Side-chain swaps in a nanobody against a Replication protein A C-terminal domain-containing protein

Target, a Replication protein A C-terminal domain-containing protein from unclassified Candidatus Dadabacteria (possibly a single domain): MDLLETYQKSVWVIRYLKKHQRGVASPGVNIDEIARAFRIKRADIYPAIDYLIKEGYVVRPDESNDGLIRLTYKALTTL

Starting nanobody binder, numbered sequentially along the chain: QVQLQESGGGLVQAGGSLRLSCAGSGRTSDINTMAWFRQAPGKEREFVSSIRWRDDSTVYRDSVKGRFTIARDNAANAVYLQMNSLKPEDTAVYYCAALDLPEQYLYWGQGTQVTVSS

Co-folded model of the target and the binder:
């Protein structure tokens, strides 16, 4: 488990979502788009996403589409 | 805007113990996780242990489980790493880090040298 990369990517994901998510009504941002932007494999983002979900900053807004993530209300009022 | 200061490093014989401390100052109320990393000469910086600020849950690198213990000081802005049964392969500069997601930043201390001799 490489937690240095997880913590670094957590910062990157937060910054990306803050820039590209359009408010609290957003349907979410696609994980493939994020992976492409960072030039990394999709699987390499998942530990950061899991950490951010545990911290209350990120959710999967659509249970039928696990490729989407968005900032929570907490994140939008804190960040 | 968080400053981290490590202390407690030194020279110790194999089988011995050291206790590292990391004192945080500045705006620390939003820290998500504090962690210890280490870097030996010619190697990449590697994860050692972390403690999540909200619930004190901990994670350890497999090679240090049962030998190292991370804990936070109830007086708030500090963590320590109790290192027991030290081995020569634990020799490294040890770094404290603080993950601050509200500030979108990973803060680092300056490091403290730990040297374990045979």
């Amino acid at each position: 488990m490489d937690l240095l990369e997880t913590y670094q990517k957590s910062v990157w994901v937060i910054r990306y979502l803050k820039k590209h998510q359009r408010g609290v009504a957003s349907p979410g941002v696609n994980i493939d788009e994020i992976a492409r932007a960072f030039r990394i494999k999709r699987a390499d983002i998942y530990p950061a996403i899991d950490y951010l979900i545990k911290e209350g900053y990120v959710v999967r807004p659509d249970e039928s589409n696990d490729g989407l993530i968005r900032l929570t209300y907490k994140a939008l009022t804190t960040l | 805007q968080v400053q981290l200061q490590e202390s407690g490093g030194g020279l110790v014989q194999a089988g011995g113990s050291l206790r590292l401390s990391c004192a945080g100052s500045g705006r620390t109320s939003d820290i998500n996780t504090m962690a210890w990393f280490r870097q030996a000469p010619g190697k990449e910086r590697e994860f050692v242990s972390s403690i999540r600020w909200r619930d004190d849950s901990t994670v350890y690198r497999d090679s240090v489980k049962g030998r190292f213990t991370i804990a936070r000081d109830n007086a708030a802005n500090a963590v320590y790493l109790q290192m027991n049964s030290l081995k020569p392969e634990d020799t490294a500069v040890y770094y404290c880090a603080a993950l601050d997601l509200p500030e979108q930043y990973l803060y680092w201390g300056q490091g403290t040298q730990v040297t374990v001799s045979s």

All structures and outcomes here are computed predictions that no measurement has verified.

1. Problem: Would the N32I+T33S variant hurt the starting binder's grip on the target? Solution: Yes, predicted binding is far weaker, so the start remains the baseline. In the binder's CDR1 loop, N32 hydrogen-bonds to target E55, while T33 rests against target Y7 and hydrogen-bonds to target Y51. The variant has no reliable pose. Losing the amide at 32 or the methyl at 33 could be responsible.

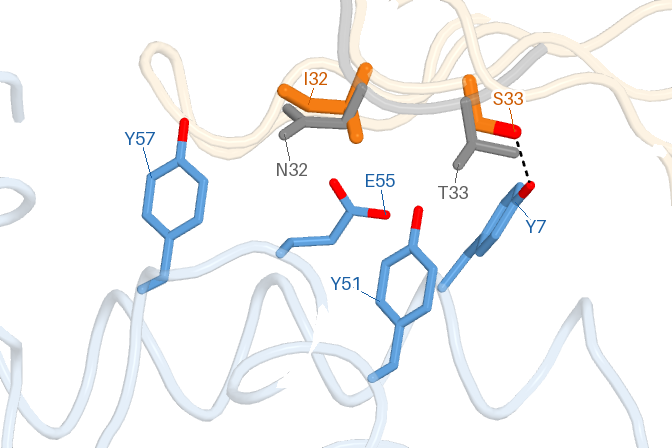
N32I+T33S, with old side chains in gray, new ones in orange, and target Y7, Y51, E55 and Y57 in blue. These views use one predicted model apiece and draw its polar contacts as dashes; the text goes by what most predictions agree on, which may be fewer bonds.

2. Problem: What would you expect if T33G were applied to the binder? Solution: Expect much weaker binding. Glycine removes the side chain that meets target Y7 and Y51, and no convincing complex emerges. The position probably needs some bulk against the target's aromatic surface, though glycine may also loosen the loop.

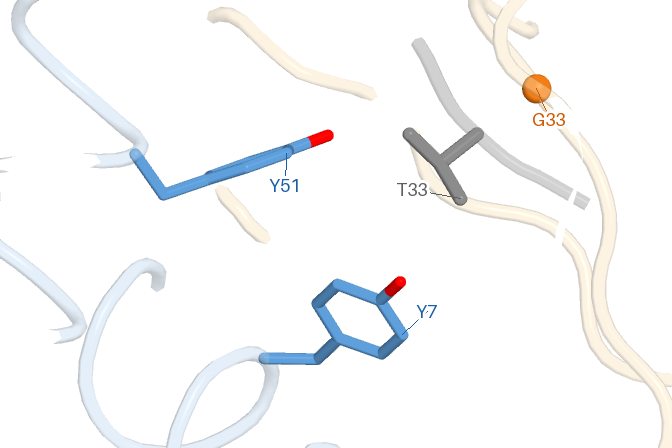
T33G laid onto the baseline pose, beside target Y7 and Y51.

3. Problem: Can N32Y+V59L be regarded as beneficial for engaging the target? Solution: No, it is predicted to be highly detrimental. Binder N32 bonds to target E55, and V59 in CDR2 sits against target L3. Both replacements are larger and might crowd these contacts, but the variant's placement is too uncertain to tell.

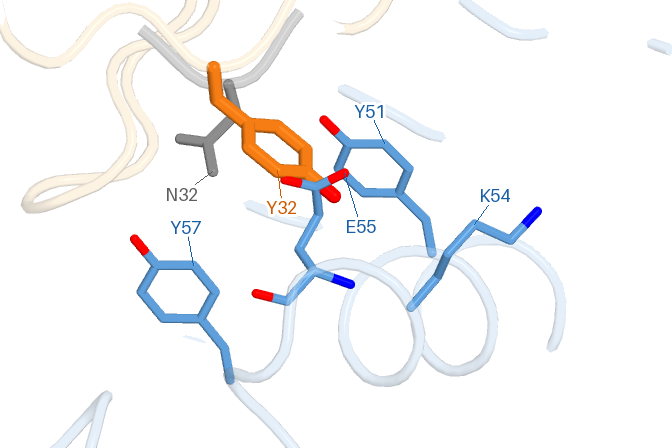
N32Y laid onto the baseline pose, near target Y51, K54, E55 and Y57.

4. Problem: Does P102S+Q104E impair binding? Solution: Yes, modelled binding is severely impaired. In CDR3, P102 leans on target Y57, whereas S102 only grazes target T78 and L79. E104 keeps the backbone hydrogen bond to target R15 and adds salt bridges to target R15 and K18, but gives up packing on target I14. Binder R52 and L101 also lose packing against target K54 and E55, respectively. The new charge pairs apparently cannot repay the looser fit.

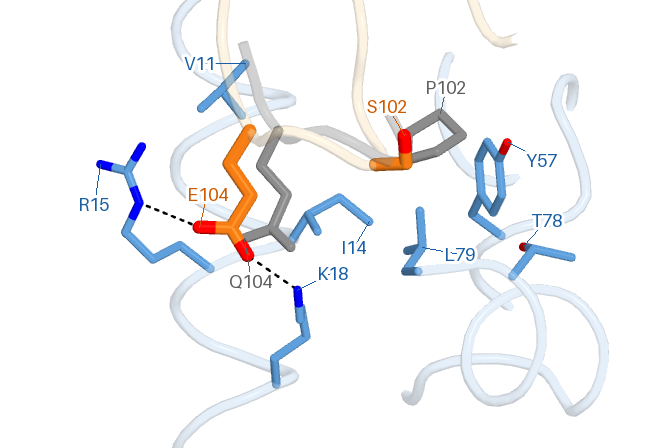
P102S+Q104E among target I14, R15, K18, Y57, T78 and L79.

5. Problem: Should we worry that S50N+L99F might wreck binding? Solution: Yes, binding is predicted to worsen greatly. S50 in CDR2 hydrogen-bonds to target Y7, and L99 in CDR3 lies against target Y7 and Y51. The variant finds no dependable position. There may be little spare room around that Y7, though neither swap can be blamed separately.

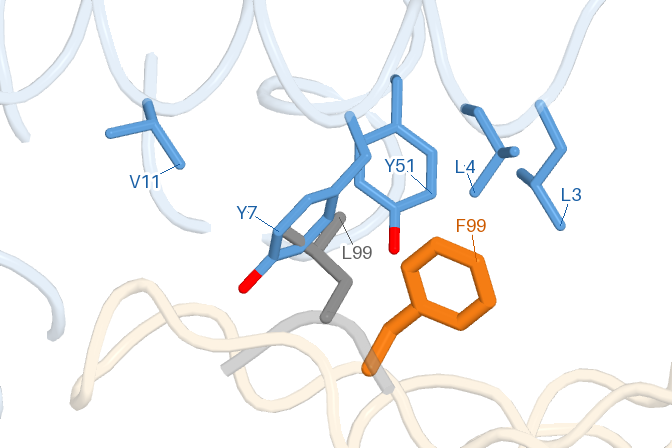
L99F with target L3, L4, Y7, V11 and Y51.

6. Problem: Would N32D+Y105V hurt the binder's grip? Solution: Yes, the computed grip weakens sharply. Aspartate would put a negative charge where binder N32 bonds to target E55, so repulsion is plausible. Y105 in CDR3 only brushes target V11 and R15, but with no trustworthy pose its swap cannot be cleared.

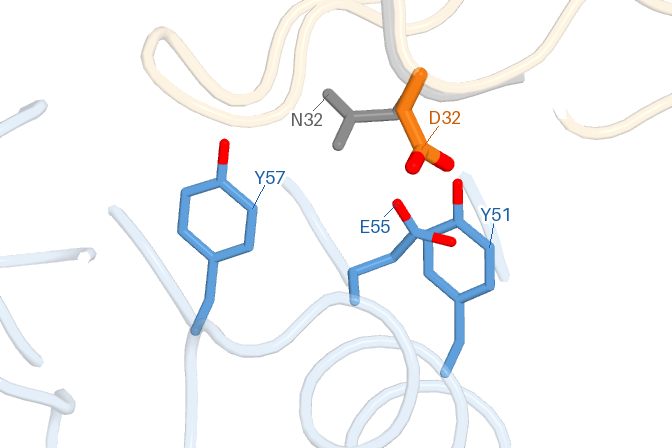
N32D laid onto the baseline pose, near target Y51, E55 and Y57.

7. Problem: What would you expect from L101Q? Solution: Expect far weaker binding. L101 in CDR3 nestles among target S10, L52, E55 and Y57, and the variant does not dock convincingly. Glutamine is similar in size but polar, which suggests that this site favors a hydrophobic occupant.

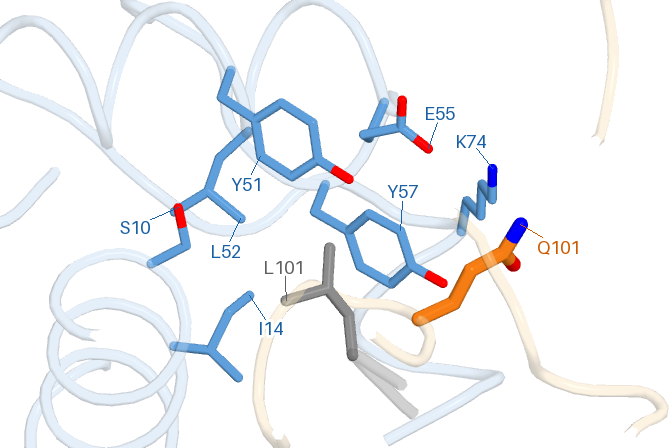
L101Q laid onto the baseline pose, among target S10, L52, E55 and Y57.

8. Problem: Can L101S+Y105F be regarded as beneficial? Solution: No, it is predicted to do great harm, and the binding geometry is left unresolved. Serine is probably too small and polar to replace binder L101 against target L52 and Y57. Y105F removes just a hydroxyl from a residue skimming target V11 and R15, and its share is unknown.

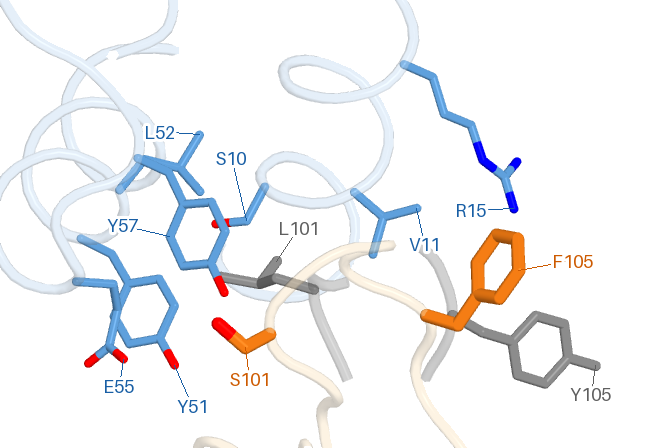
L101S+Y105F laid onto the baseline pose, with target S10, V11, R15, L52 and Y57.

9. Problem: Does T33V+L99Y impair binding? Solution: Yes, predicted binding is badly impaired. Both binder positions originally touch target Y7 and Y51. Valine removes a hydrogen-bonding hydroxyl, while tyrosine adds a bulky ring. Without a credible pose, this pair alone cannot show which change matters.

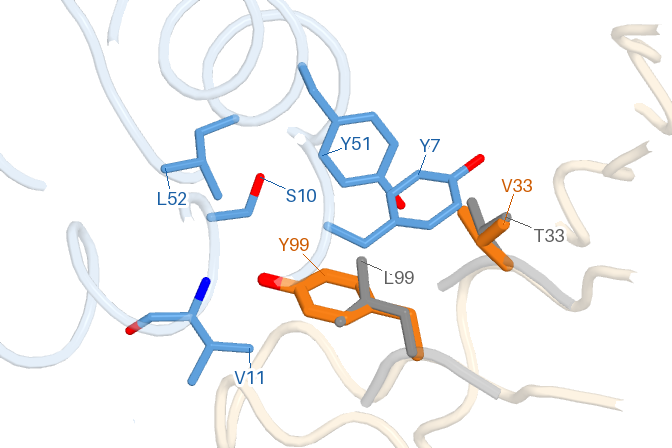
T33V+L99Y laid onto the baseline pose, near target Y7, S10, V11 and Y51.

10. Problem: Should we worry about N32T+L101F? Solution: Yes, binding is expected to be much worse, with no settled arrangement on the target. Threonine may not reach target E55 as binder N32 does. Phenylalanine keeps position 101 hydrophobic but may fit poorly between target S10, L52 and Y57.

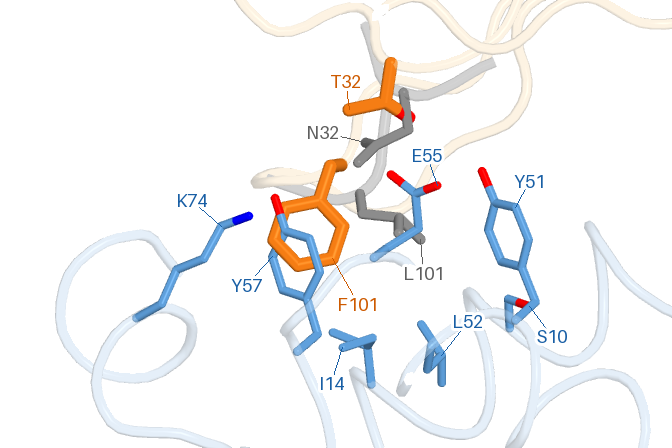
N32T+L101F laid onto the baseline pose, with target S10, L52, E55 and Y57.

11. Problem: Would T33V alone hurt the binder's grip? Solution: No, it is predicted to improve it, and this variant becomes the baseline. Valine has threonine's branched shape and still rests on target Y7, so the lost hydrogen bond to target Y51 appears dispensable. Binder N32 switches its bond from target E55 to Y57, binder L101 gains target I14, and binder R52 lets go of target K54. The result also points to L99Y as the harmful swap in variant 9.

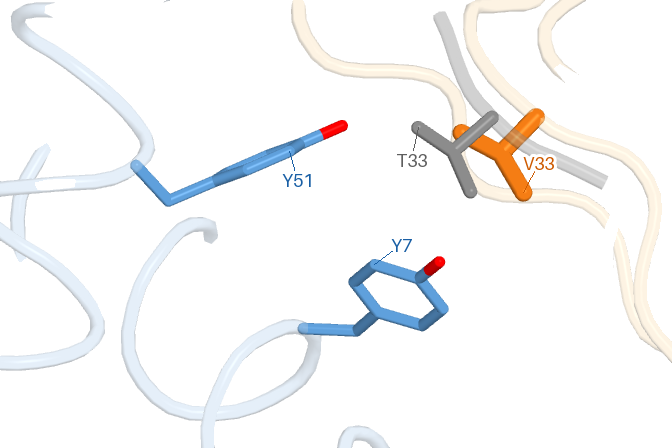
T33V beside target Y7 and Y51.

12. Problem: What would you expect if R52W+L106F were applied to this baseline? Solution: Expect much weaker binding. In CDR2, R52W trades a salt bridge with target E55 for packing on target Y51 and K54. In CDR3, F106 presses on target L4, Y7 and Q8, which L106 only grazes. Binder N32 returns from target Y57 to E55, binder V33 gains target Y51, and the binder's framework F37 loses target Y7. The added packing seems not to offset the lost salt bridge or F37 contact, but the two swaps are not separated.

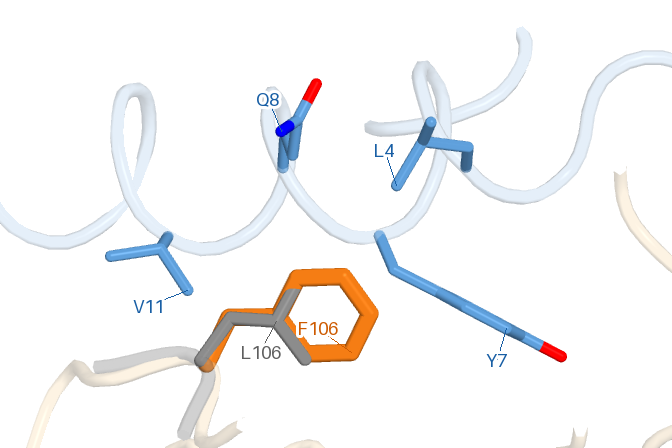
L106F with target L4, Y7, Q8 and V11.

13. Problem: Can P102A+Q104P be regarded as beneficial? Solution: Yes, it benefits modelled binding, and both swaps join the baseline. Binder P102 by now only skims the target, whereas A102 sits against target L79 and makes a backbone hydrogen bond to target K18. P104 keeps glutamine's contacts with target I14 and R15, including the backbone bond, and adds target V11. Binder L106 gains target Y7, while binder L101 loses target S10. Compact nonpolar residues seem to suit this largely hydrophobic patch, though neither swap earns the credit alone.

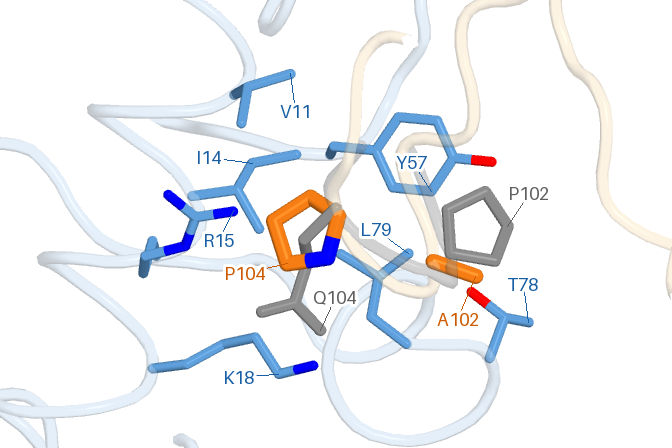
P102A+Q104P among target V11, I14, R15, K18 and L79.

14. Problem: Does N32F+V59T impair binding? Solution: Yes, computed binding falls steeply, and no clear pose remains. Phenylalanine cannot make the side-chain hydrogen bonds available to binder N32, which bonds to target Y57. Threonine brings a hydroxyl to where binder V59 meets the hydrophobic target L3. Either mismatch could contribute.

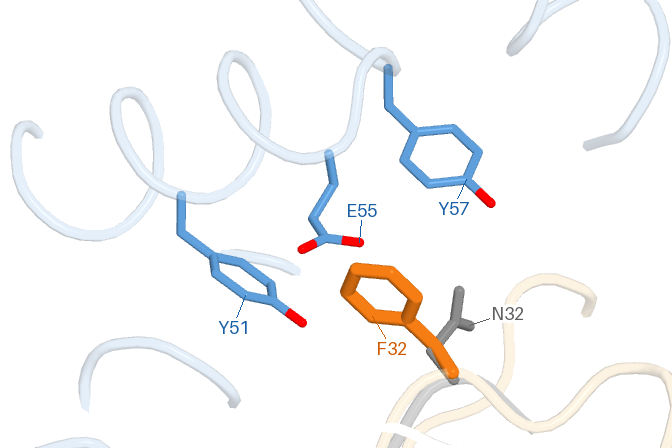
N32F laid onto the baseline pose, near target Y51, E55 and Y57.

15. Problem: Should we worry that E103S+L106F might wreck binding? Solution: Yes, predicted binding is far worse, and the variant cannot be placed reliably. E103 in CDR3 hardly touches target K18, though its charge may attract it, and binder L106 lies on target Y7. L106F also appears in variant 12, which makes it suspect without isolating it.

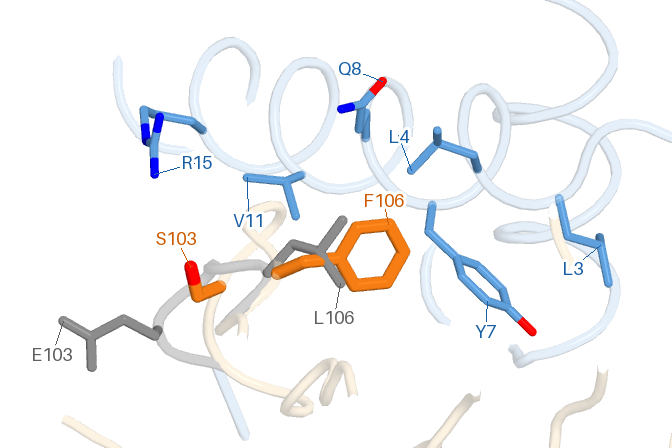
E103S+L106F laid onto the baseline pose, with target L4, Y7, Q8, V11 and R15.

16. Problem: Would D56G+Y105S hurt the binder's grip? Solution: No, the predicted grip improves, and both swaps enter the baseline. Position 56 in CDR2 has no lasting target contact before or after. Binder Y105 brushes target V11 and R15, and S105 brushes only V11. Binder L101 regains target S10, but the contacts do not really explain the gain.

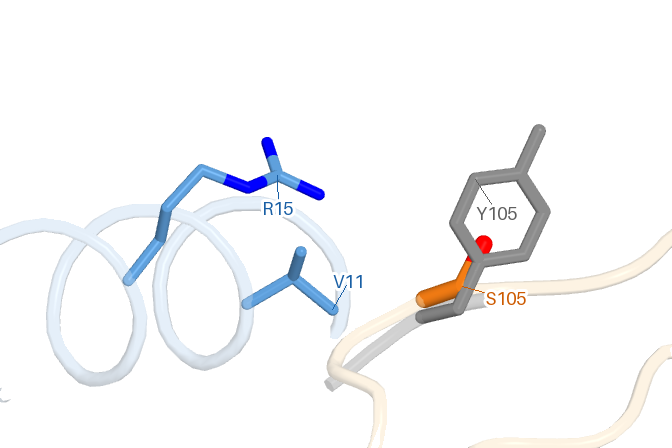
Y105S beside target V11 and R15.

17. Problem: What would you expect from L99I+A102V? Solution: Expect weaker binding, so the baseline stands. Binder I99 keeps target Y7 but loses Y51, and binder V102 rests on target T78 and L79 without the backbone bond to K18. Binder N32 trades target Y57 for Y51 and E55, while binder L101 and L106 lose target S10 and Y7, respectively. Both new side chains branch next to the backbone, which may shift CDR3.

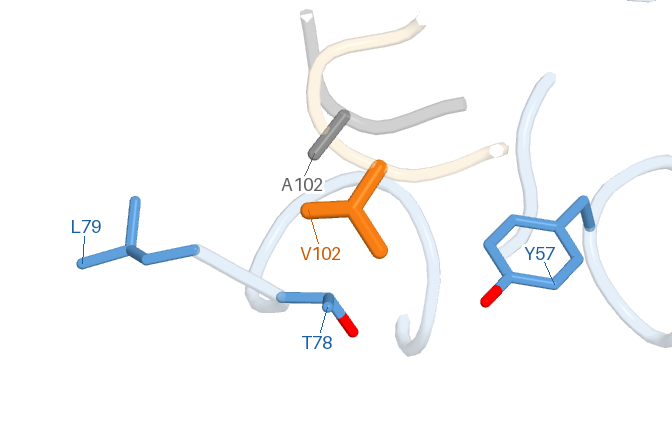
A102V with target Y57, T78 and L79.

The best design carries T33V+D56G+P102A+Q104P+Y105S and is predicted to bind far better than the start: QVQLQESGGGLVQAGGSLRLSCAGSGRTSDINVMAWFRQAPGKEREFVSSIRWRDGSTVYRDSVKGRFTIARDNAANAVYLQMNSLKPEDTAVYYCAALDLAEPSLYWGQGTQVTVSS

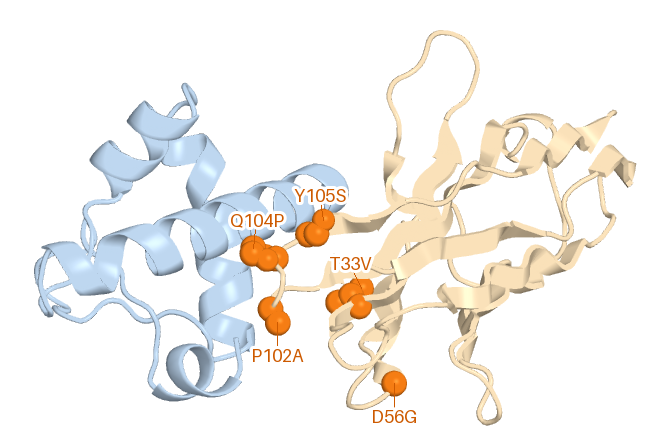
The final complex, with the target in pale blue, the binder in pale orange, and side chains that differ from the start as orange spheres.

The predictions favor a binder that surrounds target Y7 with moderately sized nonpolar side chains, V33, L99 and L106, together with framework F37 and a hydrogen bond from S50. Binder F37, R45, F47, V59 and W108 cover target L3 and L4. In CDR3, they favor leucine at 101 against target S10, L52 and Y57, alanine at 102 by target K18 and L79, and proline at 104 on target V11, I14 and R15. On the polar side, they favor keeping binder N32 for its hydrogen bond to target Y57 and binder R52 for its salt bridge to target E55.

In the binder, they most clearly disfavor glycine at 33, polar glutamine at 101 and bulky tyrosine at 99. Replacing N32 or R52, or putting phenylalanine at 99, 101 or 106, also looks risky, although that evidence comes only from paired swaps. Extra salt bridges or larger rings do not appear to be worth disturbing the existing fit.